# Design review: a nanobody against a helix-turn-helix protein

The target is a DNA-binding helix-turn-helix protein, possibly a single domain of it. Its site is mostly helical and includes Glu28 to Met31, Ala35 to Arg42, and Val62 to Gly74.

Target sequence: MPSDAMLAAVSVPTGGREFYTPAALAAELDMSVDALKVLRSRGGGPPFVRVGRRVVYPVVGVRIWALQHMIRGGASVGA

Starting nanobody: DVQLQESGGGSVQAGGSLTLSCTASGLESRGNLMGWYRQAPGKERELIATILAGGLAMYKDSVQGRFIITRDNTGDNTKSTVTLQMNRLKPEDTAVYYCNTVDVMSNRSTWGQGTRVTVSS

Predicted structure:
């Protein structure tokens, strides 16, 4: 009985789009899902949340990350 | 190598409109972040608009509602064109406007040479 309520508390909201799936974000960034997975593993990519086996990207986090990445990119050198 | 070509700058009276264009070529993919910065006389360069490949756009508050950034990725996947429609221009919008792109995987950044916008009162 408490486990179902706890799992519901971590569910992705059903209203307007507040999260990207990996597939949706990969499309938004015009990269492969595998490339996005590499970015997740190595760091420096958009912030994500793990919910069980699923990964979701908060749209607000993606927006903030994109702005910060542009600002840092203005001073960055190649990797 | 990535190259950026900017165009569309010029002089306009307050309340007028201008459209800036930036064509990026030599892209490894269209997966770059692209955006516009501006630098007014005596000020630091500031980011004013950013757009993702899929069209998600973000704006600095001072231009929100007046400027519209769009991105056209049609055709060759090594090219992308970003447009900044500037409406209801104010004298404080006077600046050199720079196009910039950042590759998400490599963090490589490329800058345009800038295009001057002058808004007369």

All structures and binding effects are predictions from modelled interfaces, not measurements. Numbering is sequential along each chain rather than by an antibody scheme. Each candidate edits the baseline, the best nanobody so far.

## Candidate 1: M34T

Met34 in CDR1 only grazes the target's Met70. M34T seems to help predicted binding and becomes the baseline.

Thr34 is equally peripheral, but the binder's Asn32 gains a hydrogen bond to the target's Leu29 backbone, and packing is added on the target's Met31 and Met70. The smaller residue may help indirectly by settling the loop.

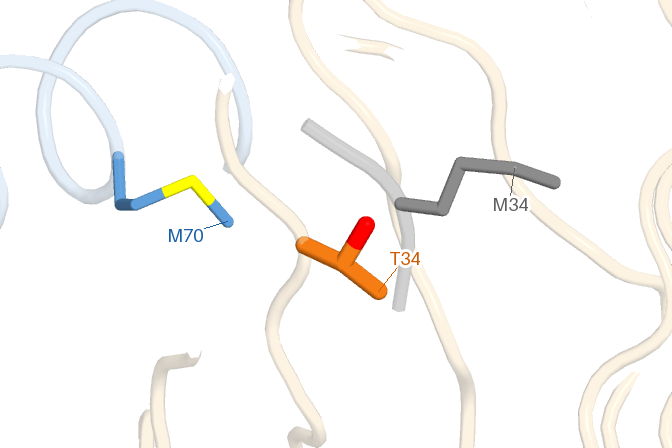
M34T near the target's Met70, with the old side chain gray, the new one orange and target residues blue. These views use one predicted model apiece and draw its polar contacts as dashes; only those that persist from model to model count as bonds in the text.

## Candidate 2: D103N and M105L

In CDR3, Asp103 has no steady contact, while Met105 packs on the target's Met31, Val38 and Leu39 and hydrogen-bonds through its backbone to Arg42. Next to the baseline, this variant is predicted to bind far worse.

Leu105 keeps only the target's Met31, and Asn103 makes no lasting contact. CDR3 appears to lose its grip, though either edit could be responsible.

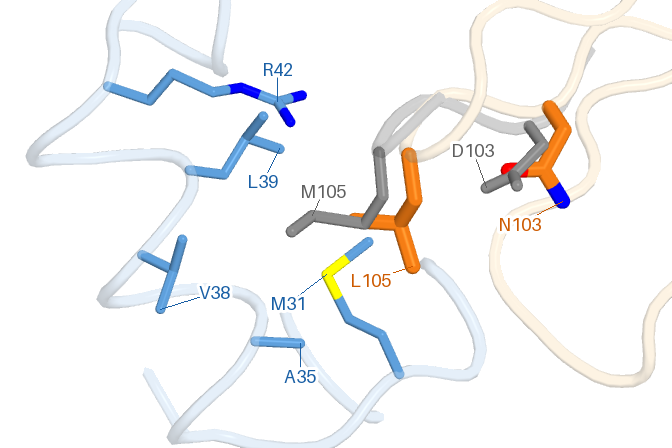
M105L and D103N, with the target's Met31, Val38, Leu39 and Arg42.

## Candidate 3: A53H and L56R

In CDR2, Ala53 packs on the target's Leu29 and Asp30, Leu56 packs on its Arg63, and both backbones bond to its Glu28. The modelled interface is likely worse than the baseline's.

Those contacts survive, and Arg56 adds a hydrogen bond to the target's Tyr20. However, the binder's Arg30 loses its salt bridge to the target's Asp30, and Asn32 and Gly54 each lose a hydrogen bond, which may outweigh the gains.

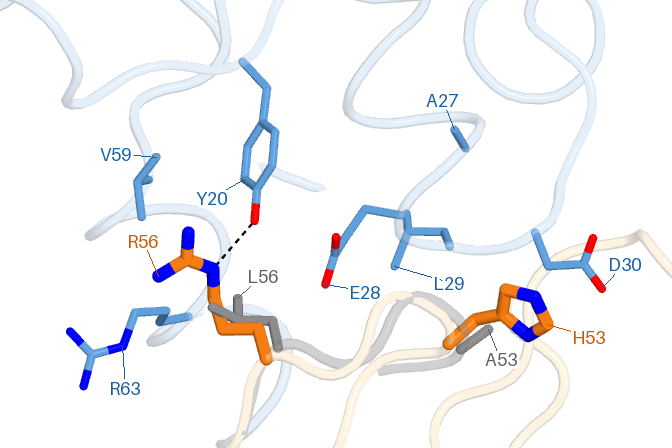
A53H and L56R, with the target's Tyr20, Glu28, Leu29, Asp30 and Arg63.

## Candidate 4: L56F and Y59I

Leu56 meets the target's Glu28 and Arg63, while Tyr59, also in CDR2, has no steady partner. In the model, this variant behaves much like the baseline, which stays.

Phe56 adds packing on the target's Glu28, Ile59 stays out of contact, and the binder's Asn107 loses its hydrogen bond to the target's His69. These small changes may cancel.

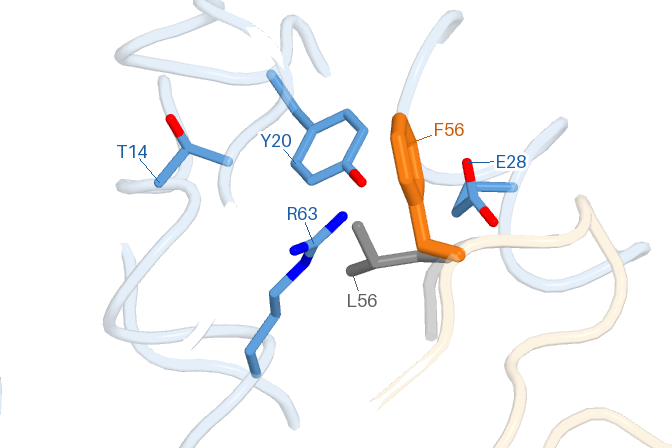
L56F, with the target's Tyr20, Glu28 and Arg63.

## Candidate 5: L52F and M105L

Leu52 in CDR2 packs on the target's Glu28 and Leu29, and Met105 on its Met31, Val38 and Leu39. I'd call this pair a winner for predicted binding, and both edits carry forward.

Phe52 additionally reaches the target's Val62 and Ala66, plausibly bridging two hydrophobic surfaces. Leu105 retains the target's Met31 and Leu39 and the backbone bond to Arg42. Neither edit can be credited alone.

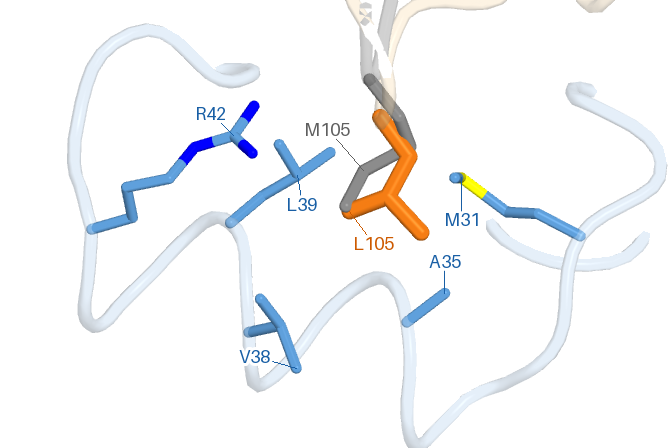
M105L, with the target's Met31, Val38, Leu39 and Arg42.

## Candidate 6: N32I and L33F

In CDR1, Asn32 bonds to the target's Leu29 backbone, and Leu33 packs on its Leu29, Trp65, Ala66 and Met70. Introduced into the baseline, these edits produce a large predicted loss in binding.

The model finds no reliable placement. Isoleucine cannot make asparagine's side-chain hydrogen bond, and phenylalanine may fit the patch poorly.

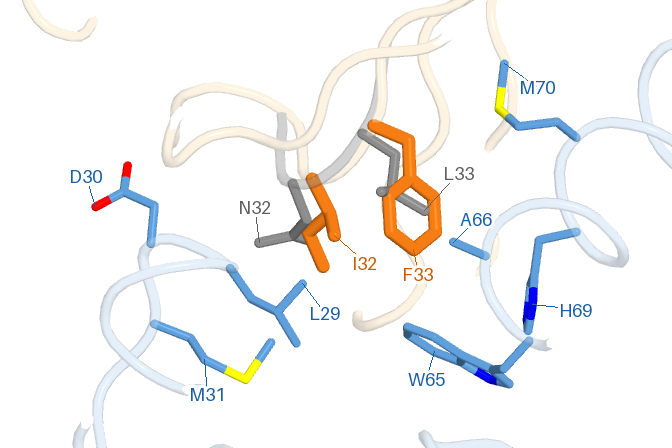
N32I and L33F, with the target's Leu29, Trp65, Ala66 and Met70.

## Candidate 7: A53S and L105N

Ala53 rests on the target's Leu29 and Asp30, and Leu105 on its Met31 and Leu39. The pair seems to hurt predicted binding badly.

No convincing complex emerges. Both edits put polar groups against hydrophobic surface, where shedding water is probably costly.

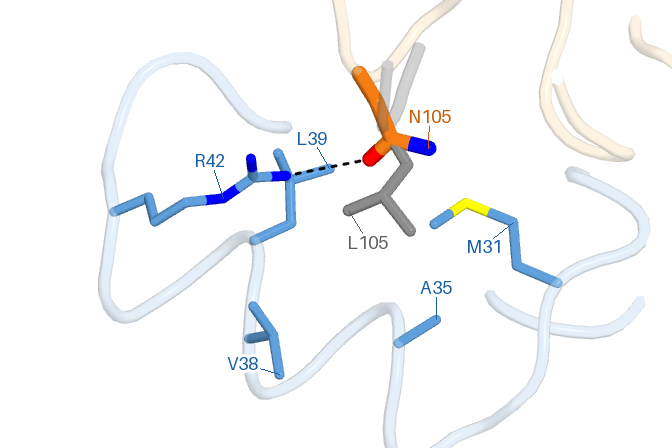
L105N, with the target's Met31, Val38, Leu39 and Arg42.

## Candidate 8: D103N

Asp103 in CDR3 has no lasting contact with the target. Next to the baseline, D103N is expected to bind far worse.

The binding mode becomes uncertain, which the contacts do not explain. The carboxylate may support the loop's shape or charge balance, and its removal probably also contributed in candidate 2.

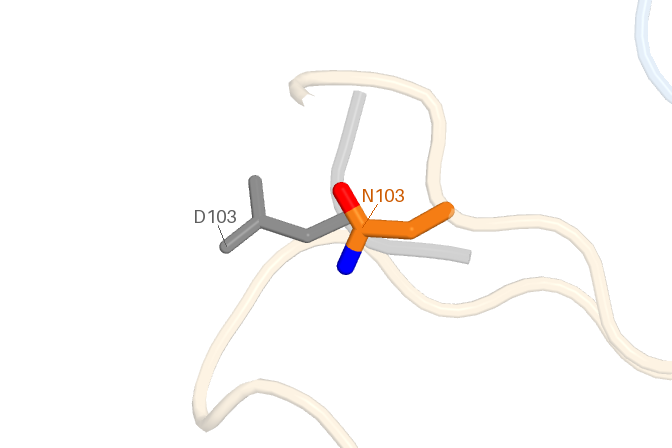
D103N, with no target residue close enough to draw.

## Candidate 9: F52I

Phe52 spans the target's Glu28, Leu29, Val62 and Ala66. The predicted interface for F52I is likely far worse than the baseline's.

Ile52 only brushes the target's Glu28, Leu29 and Ala66, and neighboring CDR2 contacts drop away. A shorter, beta-branched side chain seems unable to fill the ring's space.

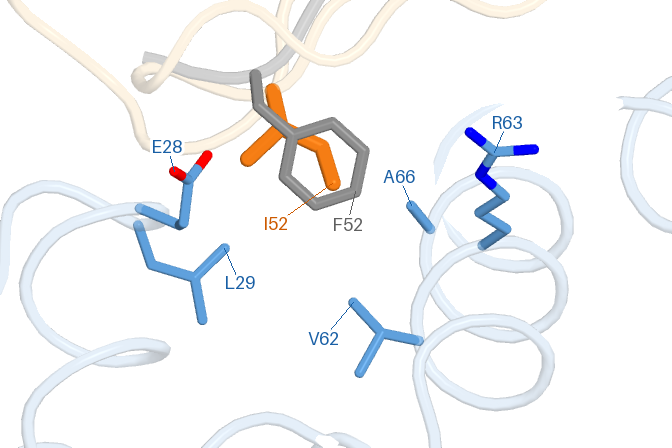
F52I, with the target's Glu28, Leu29, Val62 and Ala66.

## Candidate 10: G35A and Y59R

Gly35 in CDR1 lies just within reach of the target's Met70, and Tyr59 of its Ala8. This variant behaves as a severely compromised binder in the model.

Both new residues remain marginal, and only the packing of the binder's Ala53 on the target's Leu29 disappears. That hardly explains so large a drop.

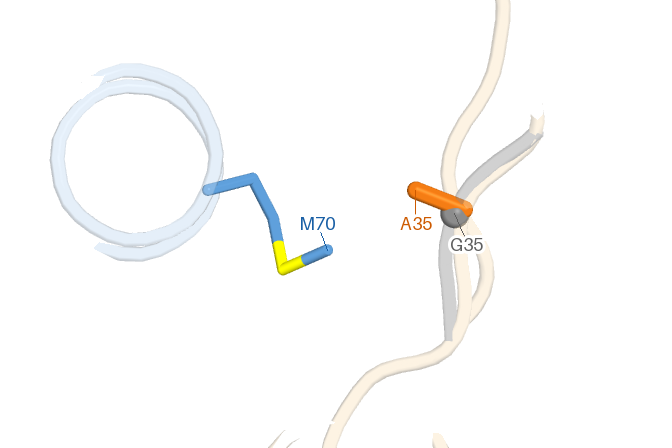
G35A beside the target's Met70.

## Candidate 11: G54Q

Gly54 in CDR2 forms a backbone-to-backbone hydrogen bond with the target's Glu28. I'd call G54Q a loser for predicted binding.

Gln54 keeps the bond and adds packing on that glutamate, but the binder's Leu56 loses its own bond to it. The turn may need glycine's backbone freedom.

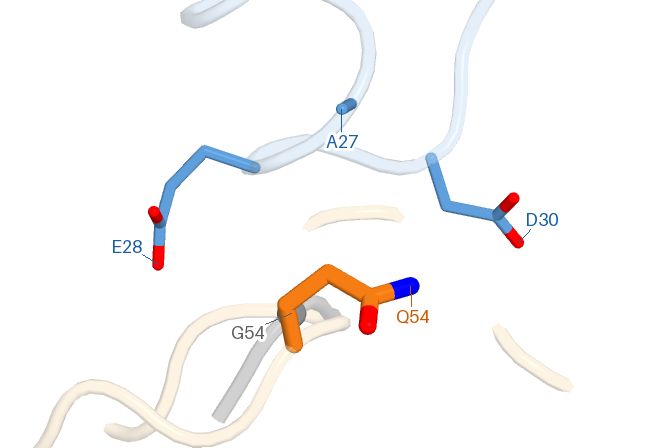
G54Q, with the target's Ala27, Glu28 and Asp30.

## Candidate 12: F52Y and S106K

Phe52 packs on the target's Glu28, Leu29, Val62 and Ala66, while Ser106 in CDR3 has no steady contact. Together these edits produce a predicted gain in binding and form the new baseline.

Tyr52 packs only on the target's Leu29, Lys106 finds no partner, and the binder's Leu56 loosens. The gain may arise elsewhere: the binder's Asn32 now engages the target's Asp30 backbone and Met31, and Val104 reaches the target's Leu39. Which edit drives this is unresolved.

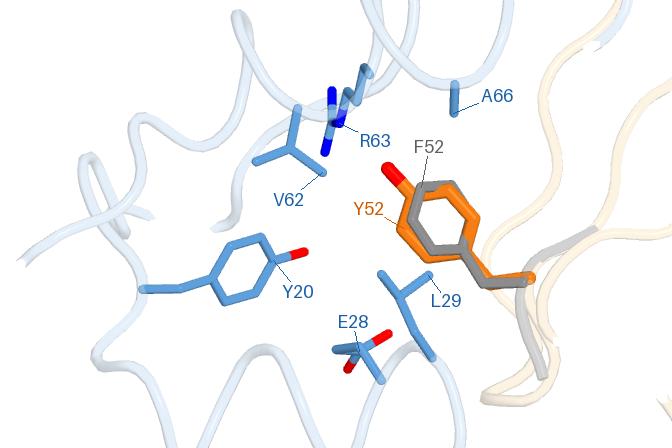
F52Y, with the target's Glu28, Leu29, Val62 and Ala66.

## Candidate 13: Y52N and N100Y

Tyr52 sits on the target's Leu29, and Asn100 in CDR3 skims its Met70. The pair seems very damaging to predicted binding.

The model cannot place this nanobody confidently. Losing the ring at 52 echoes candidate 9, though added bulk at 100 could also be responsible.

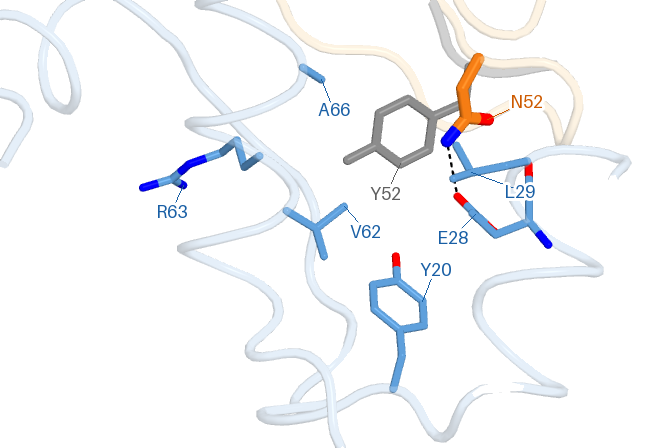
Y52N, with the target's Glu28, Leu29, Val62 and Ala66.

## Candidate 14: L33V

Leu33 packs on the target's Trp65, Ala66 and Met70. Against the baseline, L33V is predicted to bind far worse.

No dependable pose results. Valine is hydrophobic too, so leucine's reach and shape probably matter.

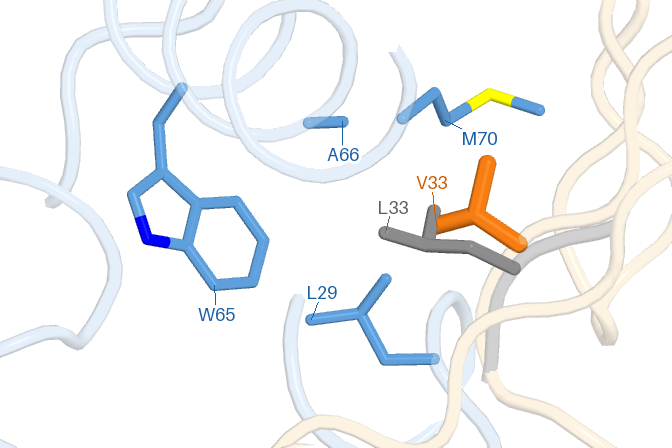
L33V, with the target's Trp65, Ala66 and Met70.

## Candidate 15: G31Y and G54L

Gly31 in CDR1 lightly touches the target's Leu29, and Gly54 bonds to its Glu28 backbone. The modelled interface is likely far worse than the baseline's.

The complex is too uncertain for contacts to be read. Bulky replacements may distort either loop, consistent with G54Q.

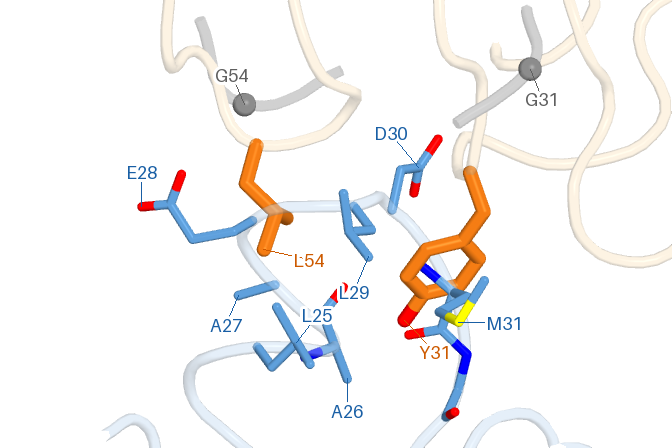
G31Y and G54L laid onto the earlier design's pose, with the target's Glu28, Leu29 and Asp30.

## Candidate 16: L33R and G35N

Leu33 covers the target's Trp65, Ala66 and Met70, and Gly35 sits at the edge of that methionine. This variant behaves as a greatly weakened binder in prediction.

It has no well-defined placement. Arginine brings charge to a hydrophobic patch, and asparagine may crowd glycine's space.

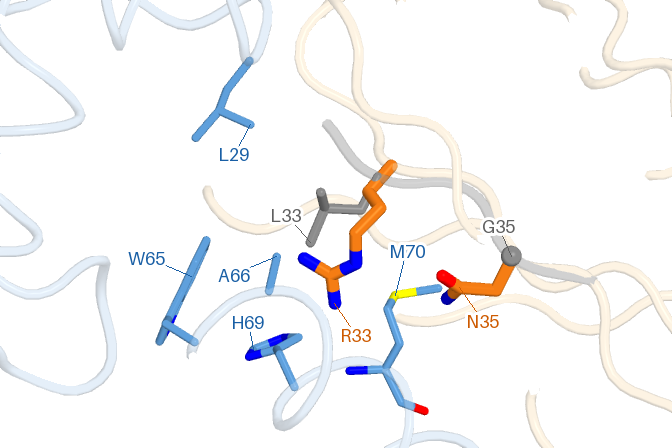
L33R and G35N laid onto the earlier design's pose, with the target's Trp65, Ala66 and Met70.

## Candidate 17: L56F

Leu56 now only grazes the target's Glu28 and Arg63. I'd call L56F about neutral for predicted binding, and the baseline stays.

Phe56 packs on the target's Val12 and Arg63. As in candidate 4, extra contact here brings no clear benefit, perhaps because the position is peripheral.

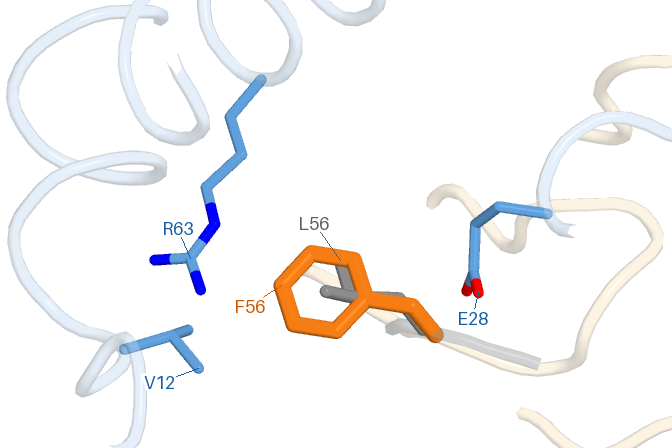
L56F, with the target's Val12, Glu28 and Arg63.

## Candidate 18: L33F and L56I

Leu33 lies against the target's Trp65, Ala66 and Met70, and Leu56 brushes its Glu28 and Arg63. These edits produce a large loss in computed binding.

Phe33 adds the target's His69 and Ile56 packs on its Glu28, but the binder's Asn32 loses contacts with the target's Leu29, Asp30 and Met31. The ring may displace CDR1, although L56I could contribute.

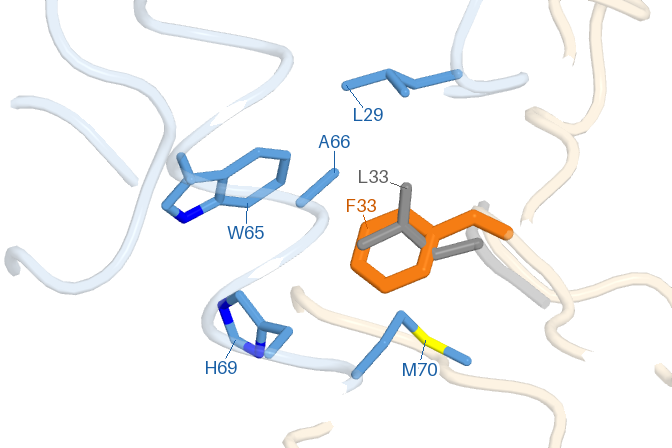
L33F, with the target's Trp65, Ala66, His69 and Met70.

## Candidate 19: A53K and M58I

In CDR2, Ala53 packs on the target's Leu29 and Asp30, and Met58 on its Arg63 and Leu67. The pair seems to hurt predicted binding severely.

No credible pose is found. Lysine may be too long for its spot, or isoleucine may lack methionine's flexible reach.

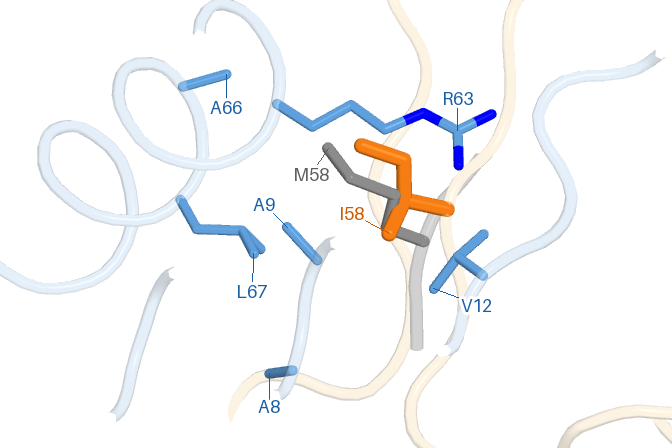
M58I, with the target's Arg63, Ala66 and Leu67.

## What the target wants

Candidate 12 is the best overall, carrying M34T, L52Y, M105L and S106K. It has a confident modelled interface and is predicted to bind far better than the start.

Final nanobody: DVQLQESGGGSVQAGGSLTLSCTASGLESRGNLTGWYRQAPGKERELIATIYAGGLAMYKDSVQGRFIITRDNTGDNTKSTVTLQMNRLKPEDTAVYYCNTVDVLKNRSTWGQGTRVTVSS

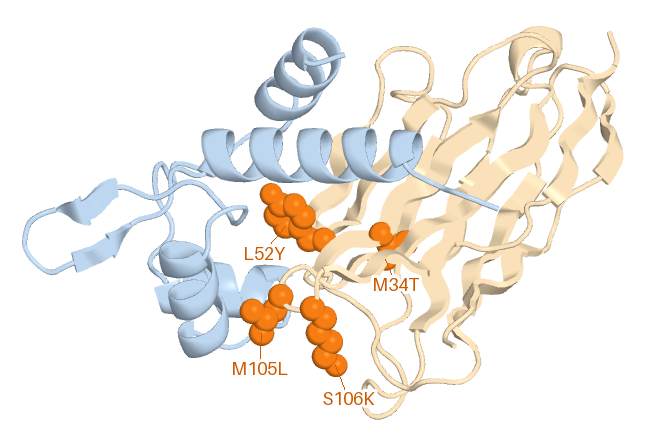
The final complex, with the target pale blue, the binder pale orange and side chains that differ from the start as orange spheres.

The predictions favor close-fitting hydrophobic cover of the target's helix around Met70. The binder's Leu33 covers Trp65, Ala66 and Met70 there, supported by Val102 and framework Tyr37 and Leu47, while Met58 meets the target's Arg63 and Leu67. In CDR3, hydrophobic Val104 and Leu105 pack on the target's Leu39 and bond through their backbones to its Arg42.

Along the target's Glu28 to Met31, the predictions favor an aromatic residue at binder position 52, small Ala53 and Gly54, Asn32 for backbone hydrogen bonds, and Arg30 for the salt bridge to the target's Asp30. Binder position 56 accepts leucine or phenylalanine.

They argue against replacing the binder's Leu33 or Gly54, losing the ring at 52, or neutralizing Asp103 despite its lack of contacts. On weaker evidence from paired edits, they also disfavor polarity at 105 and larger residues at 31, 35 and 53.